Exploring side chains on a nanobody against 4,5-DOPA dioxygenase extradiol

A tyrosine on one of the target's helices lies at the centre of this binding site, offering a broad ring for packing and a hydroxyl for hydrogen bonding. The target is 4,5-DOPA dioxygenase extradiol from Bacteroidota, and the binder is a nanobody. All structures and binding outcomes here are computed, and none has been measured.

Target sequence: MLIIGSGNLVHNLRMVAWNQLDTPGYAYDWAEEARTKMNDWILTGNHQPLVDYQKQGRAMQLAIPTPDHFLPLLYVLGLQNKQDQVELFNDQPLAGSLTMTSVMIRPS

Starting nanobody: QVQLVESGGGSVQAGGSLRLSCAASGVTDRLYAMGWFRQAPGKQREFVAAINVRTGITYYADSVKGRFTITRDNAKNTMYLQMDSLKPEDTAVYYCNAVVEESRGTIHTYWGQGTQVTVSS

Modelled complex:
Amino acid sequence: MLIIGSGNLVHNLRMVAWNQLDTPGYAYDWAEEARTKMNDWILTGNHQPLVDYQKQGRAMQLAIPTPDHFLPLLYVLGLQNKQDQVELFNDQPLAGSLTMTSVMIRPS
Amino acid sequence: QVQLVESGGGSVQAGGSLRLSCAASGVTDRLYAMGWFRQAPGKQREFVAAINVRTGITYYADSVKGRFTITRDNAKNTMYLQMDSLKPEDTAVYYCNAVVEESRGTIHTYWGQGTQVTVSS
Repeated sequence: MLIIGSGNLVHNLRMVAWNQLDTPGYAYDWAEEARTKMNDWILTGNHQPLVDYQKQGRAMQLAIPTPDHFLPLLYVLGLQNKQDQVELFNDQPLAGSLTMTSVMIRPS
Repeated sequence: QVQLVESGGGSVQAGGSLRLSCAASGVTDRLYAMGWFRQAPGKQREFVAAINVRTGITYYADSVKGRFTITRDNAKNTMYLQMDSLKPEDTAVYYCNAVVEESRGTIHTYWGQGTQVTVSS
């Protein structure tokens, strides 16, 4: 079982809405768009758009301004067995431009 | 702690071949995966190829499929990238990355220092 923690998906520290830290689930429109796209790609095993995130539109470019935390997640997803199960948890927006999403990969 | 040492970079003519190596040392008993990334000047670091060290499953970026081959020597904890049919656009610093499974299944990742590959036309 592998757990890839928060900070590896939507992660734009430059655009943090500091005045919204106490507003649960606050997200910019582009952050919510990126979150839902990435969640769908991860849960359906459609990994090539994650490889090509820079070509997926402005929301994705804003969500991953530098790929350092994202890249290890990307290839770990590509290396799972076909029978492995993928789940998301702590899937919450934070401060407009971040998500707390964690990914769990269970062997079957 | 895992330490990664890349080697095998250099200069070649277009159409040539190079073989990169990445040796993992330190606490490697929970090593899950190793991979290659590259960064050209002025570009973001991008994924190239990876191998699951437990199952042998490989994954490649579409841009290198059929030209690059990732392999691993289980006895030495060393990963190799055979790069054939090299093109000038393959010019970059190539970085090794390793994924280690920590207690309770969380992961930690490690980066090497990089090795330069230059492909001239």

Numbering runs sequentially along each chain, without an antibody scheme. The central tyrosine, target Tyr75, meets the nanobody's framework and all three binding loops, CDR1 to CDR3. Each variant is compared with its parent, the best design so far.

The first variant combines Y32M and N52M. In CDR1, Tyr32 rests against target Leu2 and Val76, while Asn52 in CDR2 touches target Leu79 and hydrogen bonds to its backbone. This form is predicted to grip the target far less tightly and is dropped. No reliable pose emerges, so the cause is uncertain, but flexible methionines may fit these places poorly.

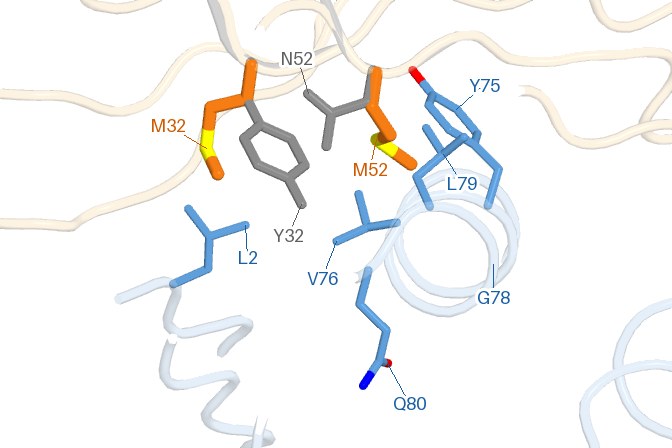
Y32M and N52M are overlaid on the parent's pose near target Leu2, Val76 and Leu79, with old side chains gray, new ones orange and target residues blue. Throughout, dashed lines are the polar contacts of just the one model drawn; the text follows the consensus of the predictions, so the two can differ.

A50Q and Y59S both alter CDR2. Ala50 lies against target Tyr75 and Leu79, and the binder's Tyr59 covers target Val51 and Gly78 while hydrogen bonding to Gln48. For this pair, computed binding is much lower, and the parent stays. The binder cannot be placed with confidence. Glutamine may crowd a small space, while serine gives up the ring's packing surface.

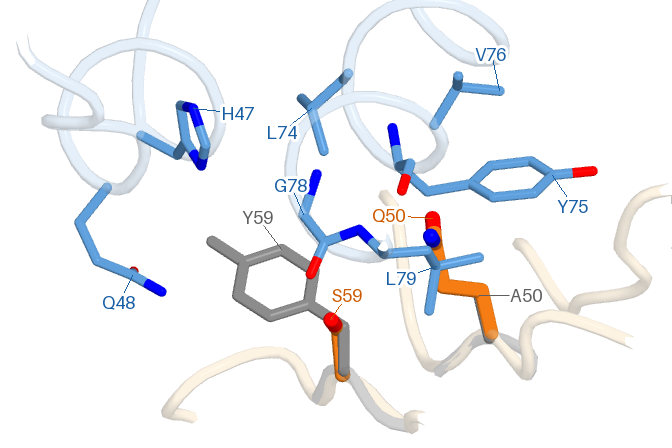
Y59S and A50Q are overlaid near target Gln48, Tyr75 and Leu79.

Y32F removes the hydroxyl from the ring beside target Leu2 and Val76. Its partner, G105V, replaces a CDR3 glycine whose backbone hydrogen bonds to that of target Ile3. Here is the prediction: binding is sharply down, so neither swap is kept. There is no dependable pose to inspect, but valine may obstruct the close approach that backbone pairing needs.

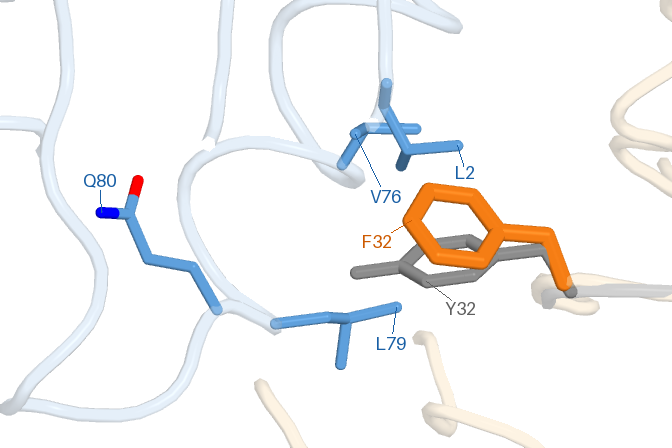
Y32F is overlaid near target Leu2 and Val76.

T55Y and T106W introduce large rings. Thr55 in CDR2 only grazes target Asn81, and Thr106 in CDR3 leans on target Ile3. Modelled binding is far worse than the parent's, and both threonines stay. No convincing complex forms, perhaps because one ring or both lack room.

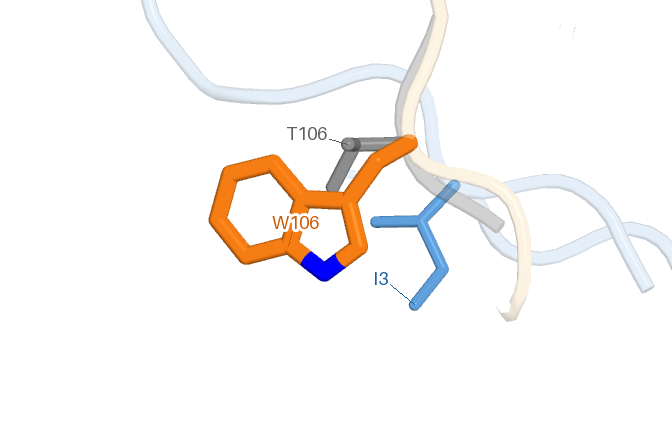
T106W is overlaid beside target Ile3.

Y32A removes the ring touching target Leu2 and Val76, while N97Q lengthens a CDR3 asparagine that packs against target Tyr75 and hydrogen bonds to it. The computed read is a probable loss in affinity, and the parent stands. The binder shifts: Ala32 now touches target Tyr75, and Gln97 meets target Leu71 instead. Framework Phe37 leaves target Tyr75 and picks up Pro67. Nearby, the binder's Gln44 loses target Pro65 and Pro67, while its Arg45 gains target Gln54 and Pro67. Poorer enclosure of the central tyrosine may explain the loss.

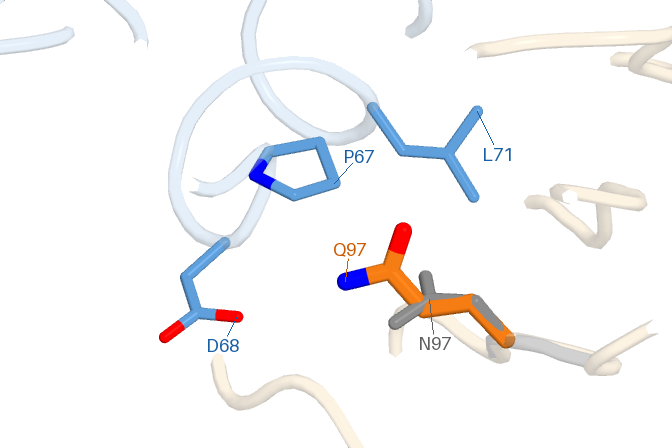
N97Q is shown near target Pro67, Asp68 and Leu71, with the old binder laid onto the new pose.

G35A adds a methyl group to a CDR1 glycine that hardly reaches target Tyr75. Y59F keeps the ring over target Val51 and Gly78 but removes the hydroxyl bonded to Gln48. This form is predicted to grip more tightly and becomes the parent. Ala35 now rests against target Tyr75, and Phe59 adds target His47, Tyr75 and Leu79 to the ring's contacts. Broader nonpolar packing seems to outweigh the lost hydrogen bond, although neither swap can be credited alone.

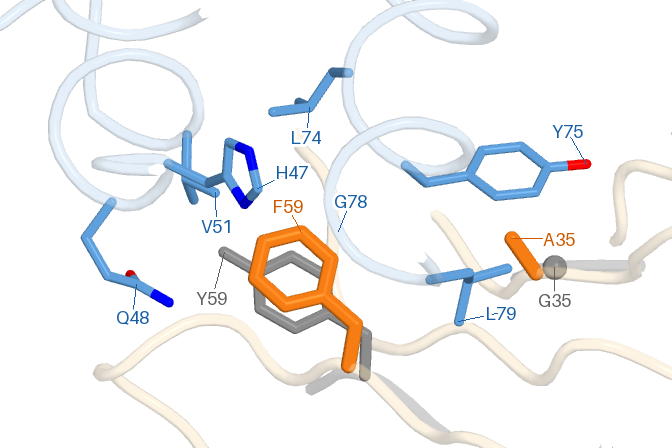
Y59F and G35A are shown with target His47, Gln48, Val51, Tyr75 and Leu79.

A33V enlarges a CDR1 alanine lying against target Tyr75, and N52Y puts a ring where asparagine touches target Leu79. For these swaps, expected binding is much lower, so they are discarded. The variant has no trustworthy pose. Added bulk at either position could hold the loops away from the helix.

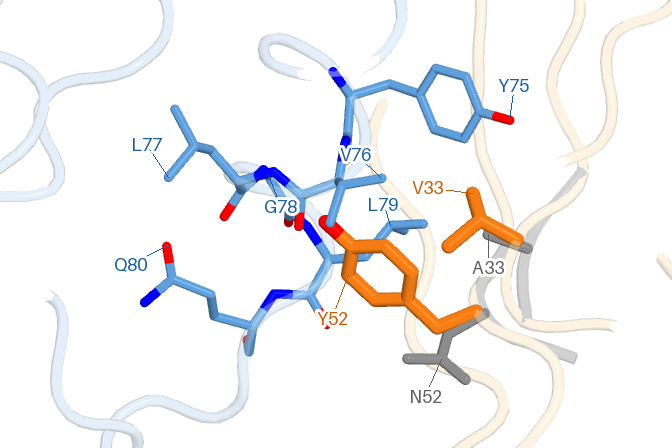
N52Y and A33V are overlaid near target Tyr75 and Leu79.

N97M replaces the amide bonded to target Tyr75, and G105V changes the glycine paired with target Ile3. The computed call is that binding is steeply down, leaving the parent in place. The binder's position is unresolved. Methionine cannot reproduce the amide's hydrogen bonding, and valine may disturb the backbone pairing.

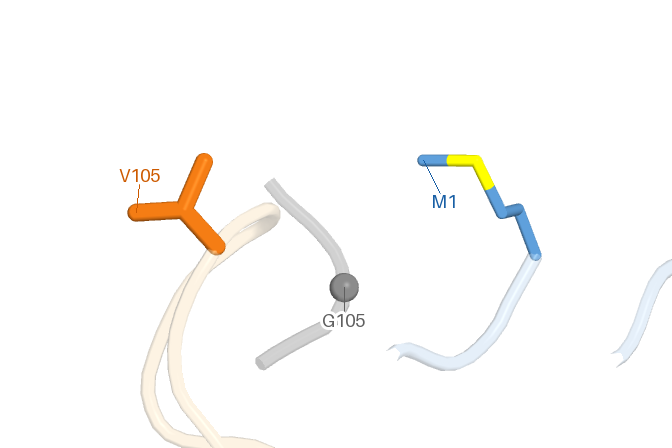
G105V is overlaid beside target Met1.

N97A and G105T revisit the same contacts with target Tyr75 and Ile3, using a smaller residue at the first and a polar one at the second. Predicted binding falls far below that of the parent, which is retained. Again no clear pose appears. Alanine lacks the amide, and threonine branches next to the backbone just as valine does, so it may present the same obstacle.

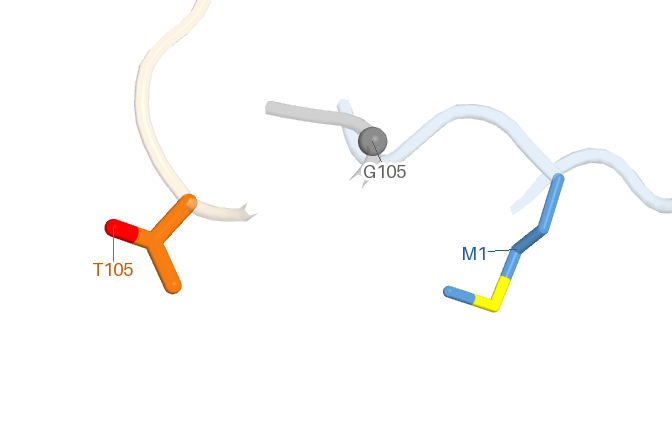
G105T is overlaid beside target Met1.

I51V trims a CDR2 residue that just brushes target Leu79, and N97S shortens the side chain bonded to target Tyr75. The modelled read is a probable large loss in affinity, and both swaps are set aside. No binding arrangement is well supported. Serine can form hydrogen bonds, but it may lack asparagine's reach.

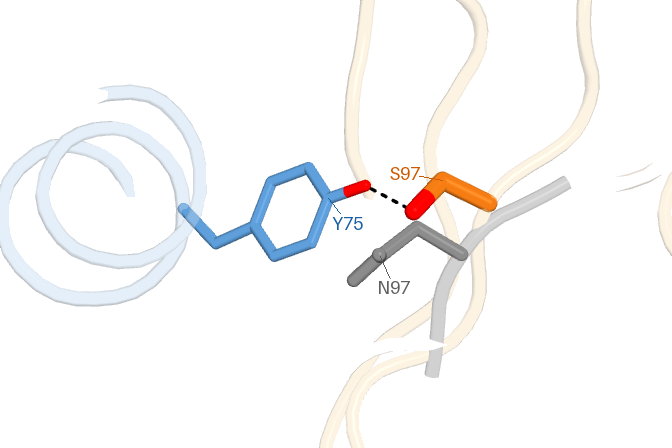
N97S is shown with target Tyr75.

A35G takes the added methyl away from target Tyr75, while I107Y replaces a CDR3 isoleucine nestled against target Ile4. This form is expected to hold the target far less tightly, so the binder keeps Ala35 and Ile107. With no reliable pose, a reopened gap and an oversized ring are both plausible causes.

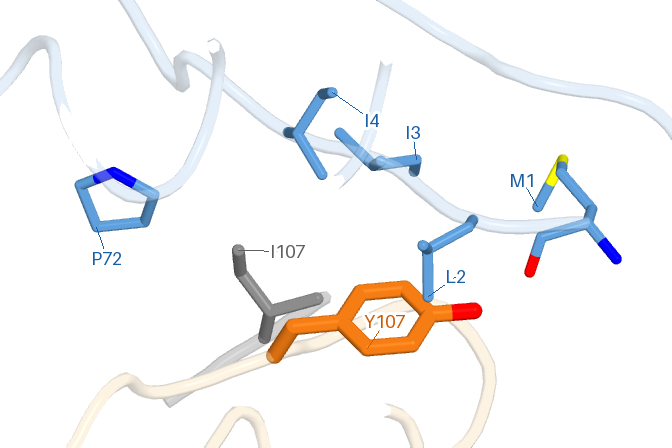
I107Y is overlaid near target Leu2, Ile4 and Pro72.

I57M changes a CDR2 contact with target Leu79 and Asn81, and V99D changes a CDR3 valine that sits against target Tyr75 and Val76. For this variant, predicted binding is far lower, and the parent is unchanged. The complex cannot be modelled confidently. Aspartate is a reasonable suspect, since burying a charge on a nonpolar surface strips away its water with little in return.

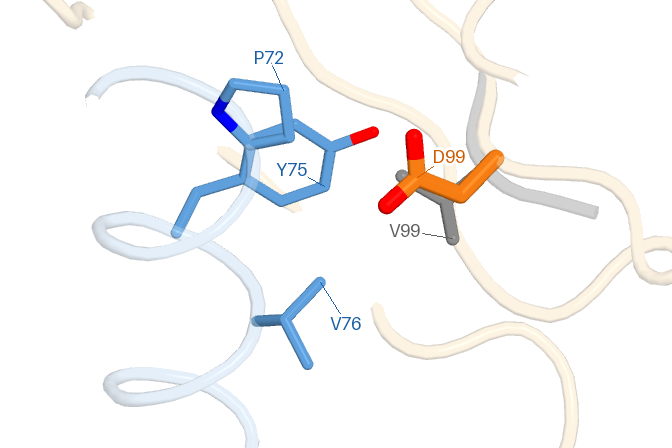
V99D is overlaid near target Pro72, Tyr75 and Val76.

T58N and F59W alter neighbours in CDR2. Thr58 lightly touches target Gly78 and Leu79, while Phe59 spans target His47, Val51, Tyr75, Gly78 and Leu79. Computed binding is better than the parent's, and both swaps are carried forward. Trp59 trades target Leu79 for Leu74 and keeps the other contacts, whereas Asn58 only skims target Leu79.

Elsewhere, the binder's Asn97 gains a backbone hydrogen bond to target Tyr75, and its Trp111 meets target Pro72. Its Gln44 and Tyr60 lose hydrogen bonds to target Tyr53 and Gln48 respectively, and its Phe47 leaves target Val51. The larger ring may seat the binder better, though its effect is not separated from that of T58N.

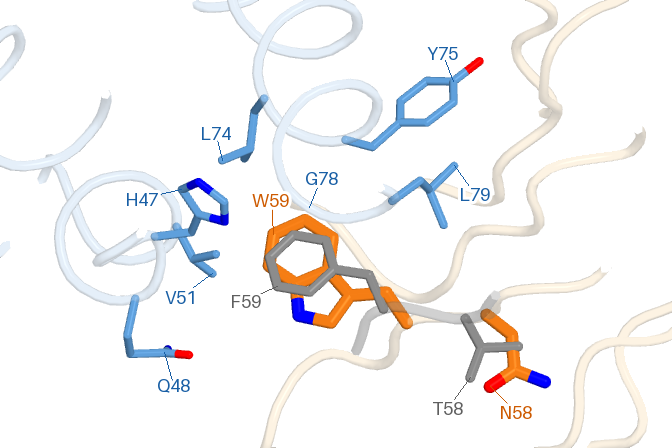
F59W and T58N are shown with target His47, Val51, Leu74, Tyr75 and Leu79.

A33V adds bulk against target Tyr75, and W59V removes the ring covering target His47, Val51, Leu74, Tyr75 and Gly78. Here is the prediction: binding is far down, and the parent stays. No credible pose results. Valine is nonpolar, but it may be too small at position 59 and too large at position 33.

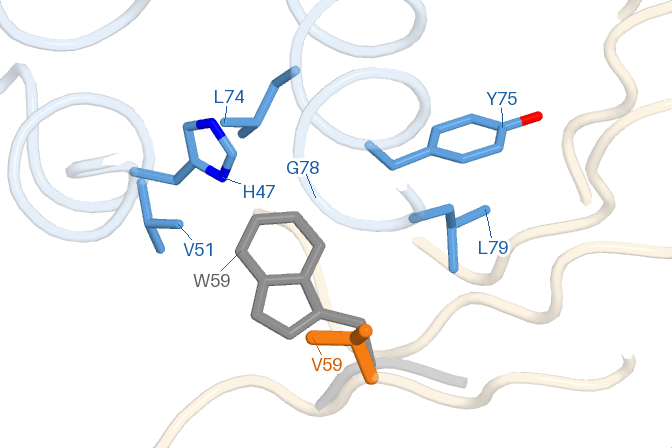
W59V is overlaid near target His47, Val51 and Leu74.

N52V replaces the asparagine touching target Leu79, and G105V replaces the glycine paired with target Ile3. Modelled binding is much worse than the parent's, so neither is adopted. The binder again lacks a dependable placement. G105V has now fared badly with different partners, which suggests a need for glycine without proving it.

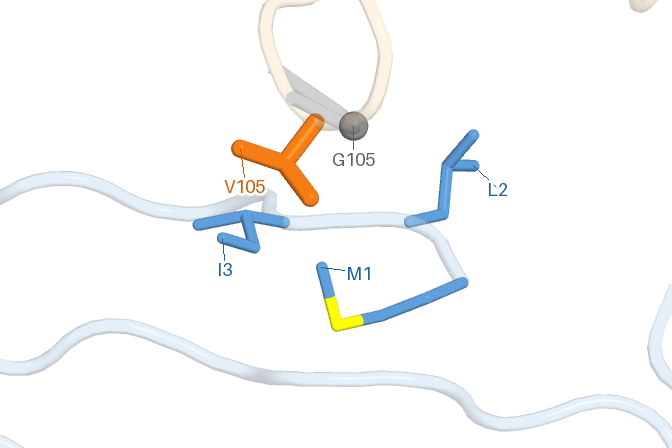
G105V is overlaid near target Met1, Leu2 and Ile3.

I57L reshapes a side chain resting on target Leu79, and N97L replaces the asparagine that packs against and hydrogen bonds to target Tyr75. The computed read is a probable steep loss in affinity, and the variant is dropped. Its pose is uncertain. Leucine resembles asparagine in outline but has a nonpolar side chain, so shape alone may not suffice here.

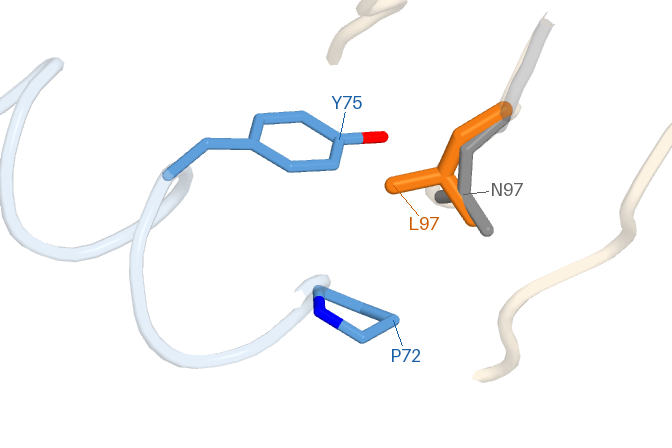
N97L is overlaid near target Pro72 and Tyr75.

The best design overall carries G35A, T58N and Y59W relative to the start. It is predicted to bind far better than the starting nanobody, with moderate confidence in the modelled interface.

Final nanobody: QVQLVESGGGSVQAGGSLRLSCAASGVTDRLYAMAWFRQAPGKQREFVAAINVRTGINWYADSVKGRFTITRDNAKNTMYLQMDSLKPEDTAVYYCNAVVEESRGTIHTYWGQGTQVTVSS

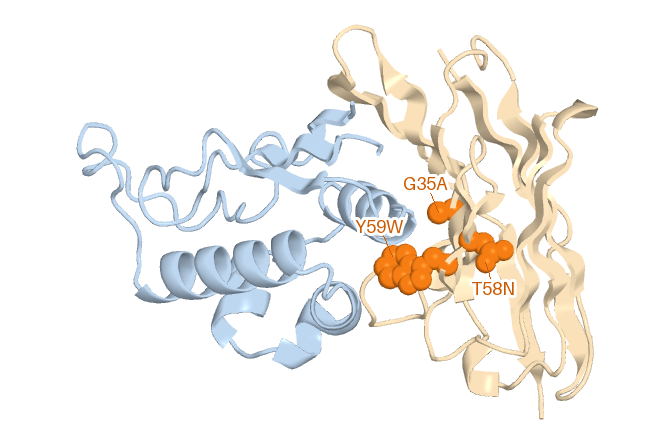
The final complex shows the target in pale blue and the binder in pale orange, with side chains that differ from the start as orange spheres.

The predictions favor a binder that closely surrounds target Tyr75, using small alanines at positions 33, 35 and 50, the framework rings Phe37 and Phe47, nonpolar Val99 and the amide of Asn97. At binder position 59, they favor a large aromatic side chain over target His47, Val51 and Leu74. The binder's Asn52 and Ile57 cover target Leu79, its Tyr32 bridges target Leu2 and Val76, and its Gly105 and Ile107 hold the target strand from Leu2 to Ile4.

They argue against replacing the binder's Asn97, branching at 105, charge at 99, a small residue at 59, and extra bulk at 33, 50, 52, 106 or 107. Because every swap comes with a partner, each of these preferences remains an inference.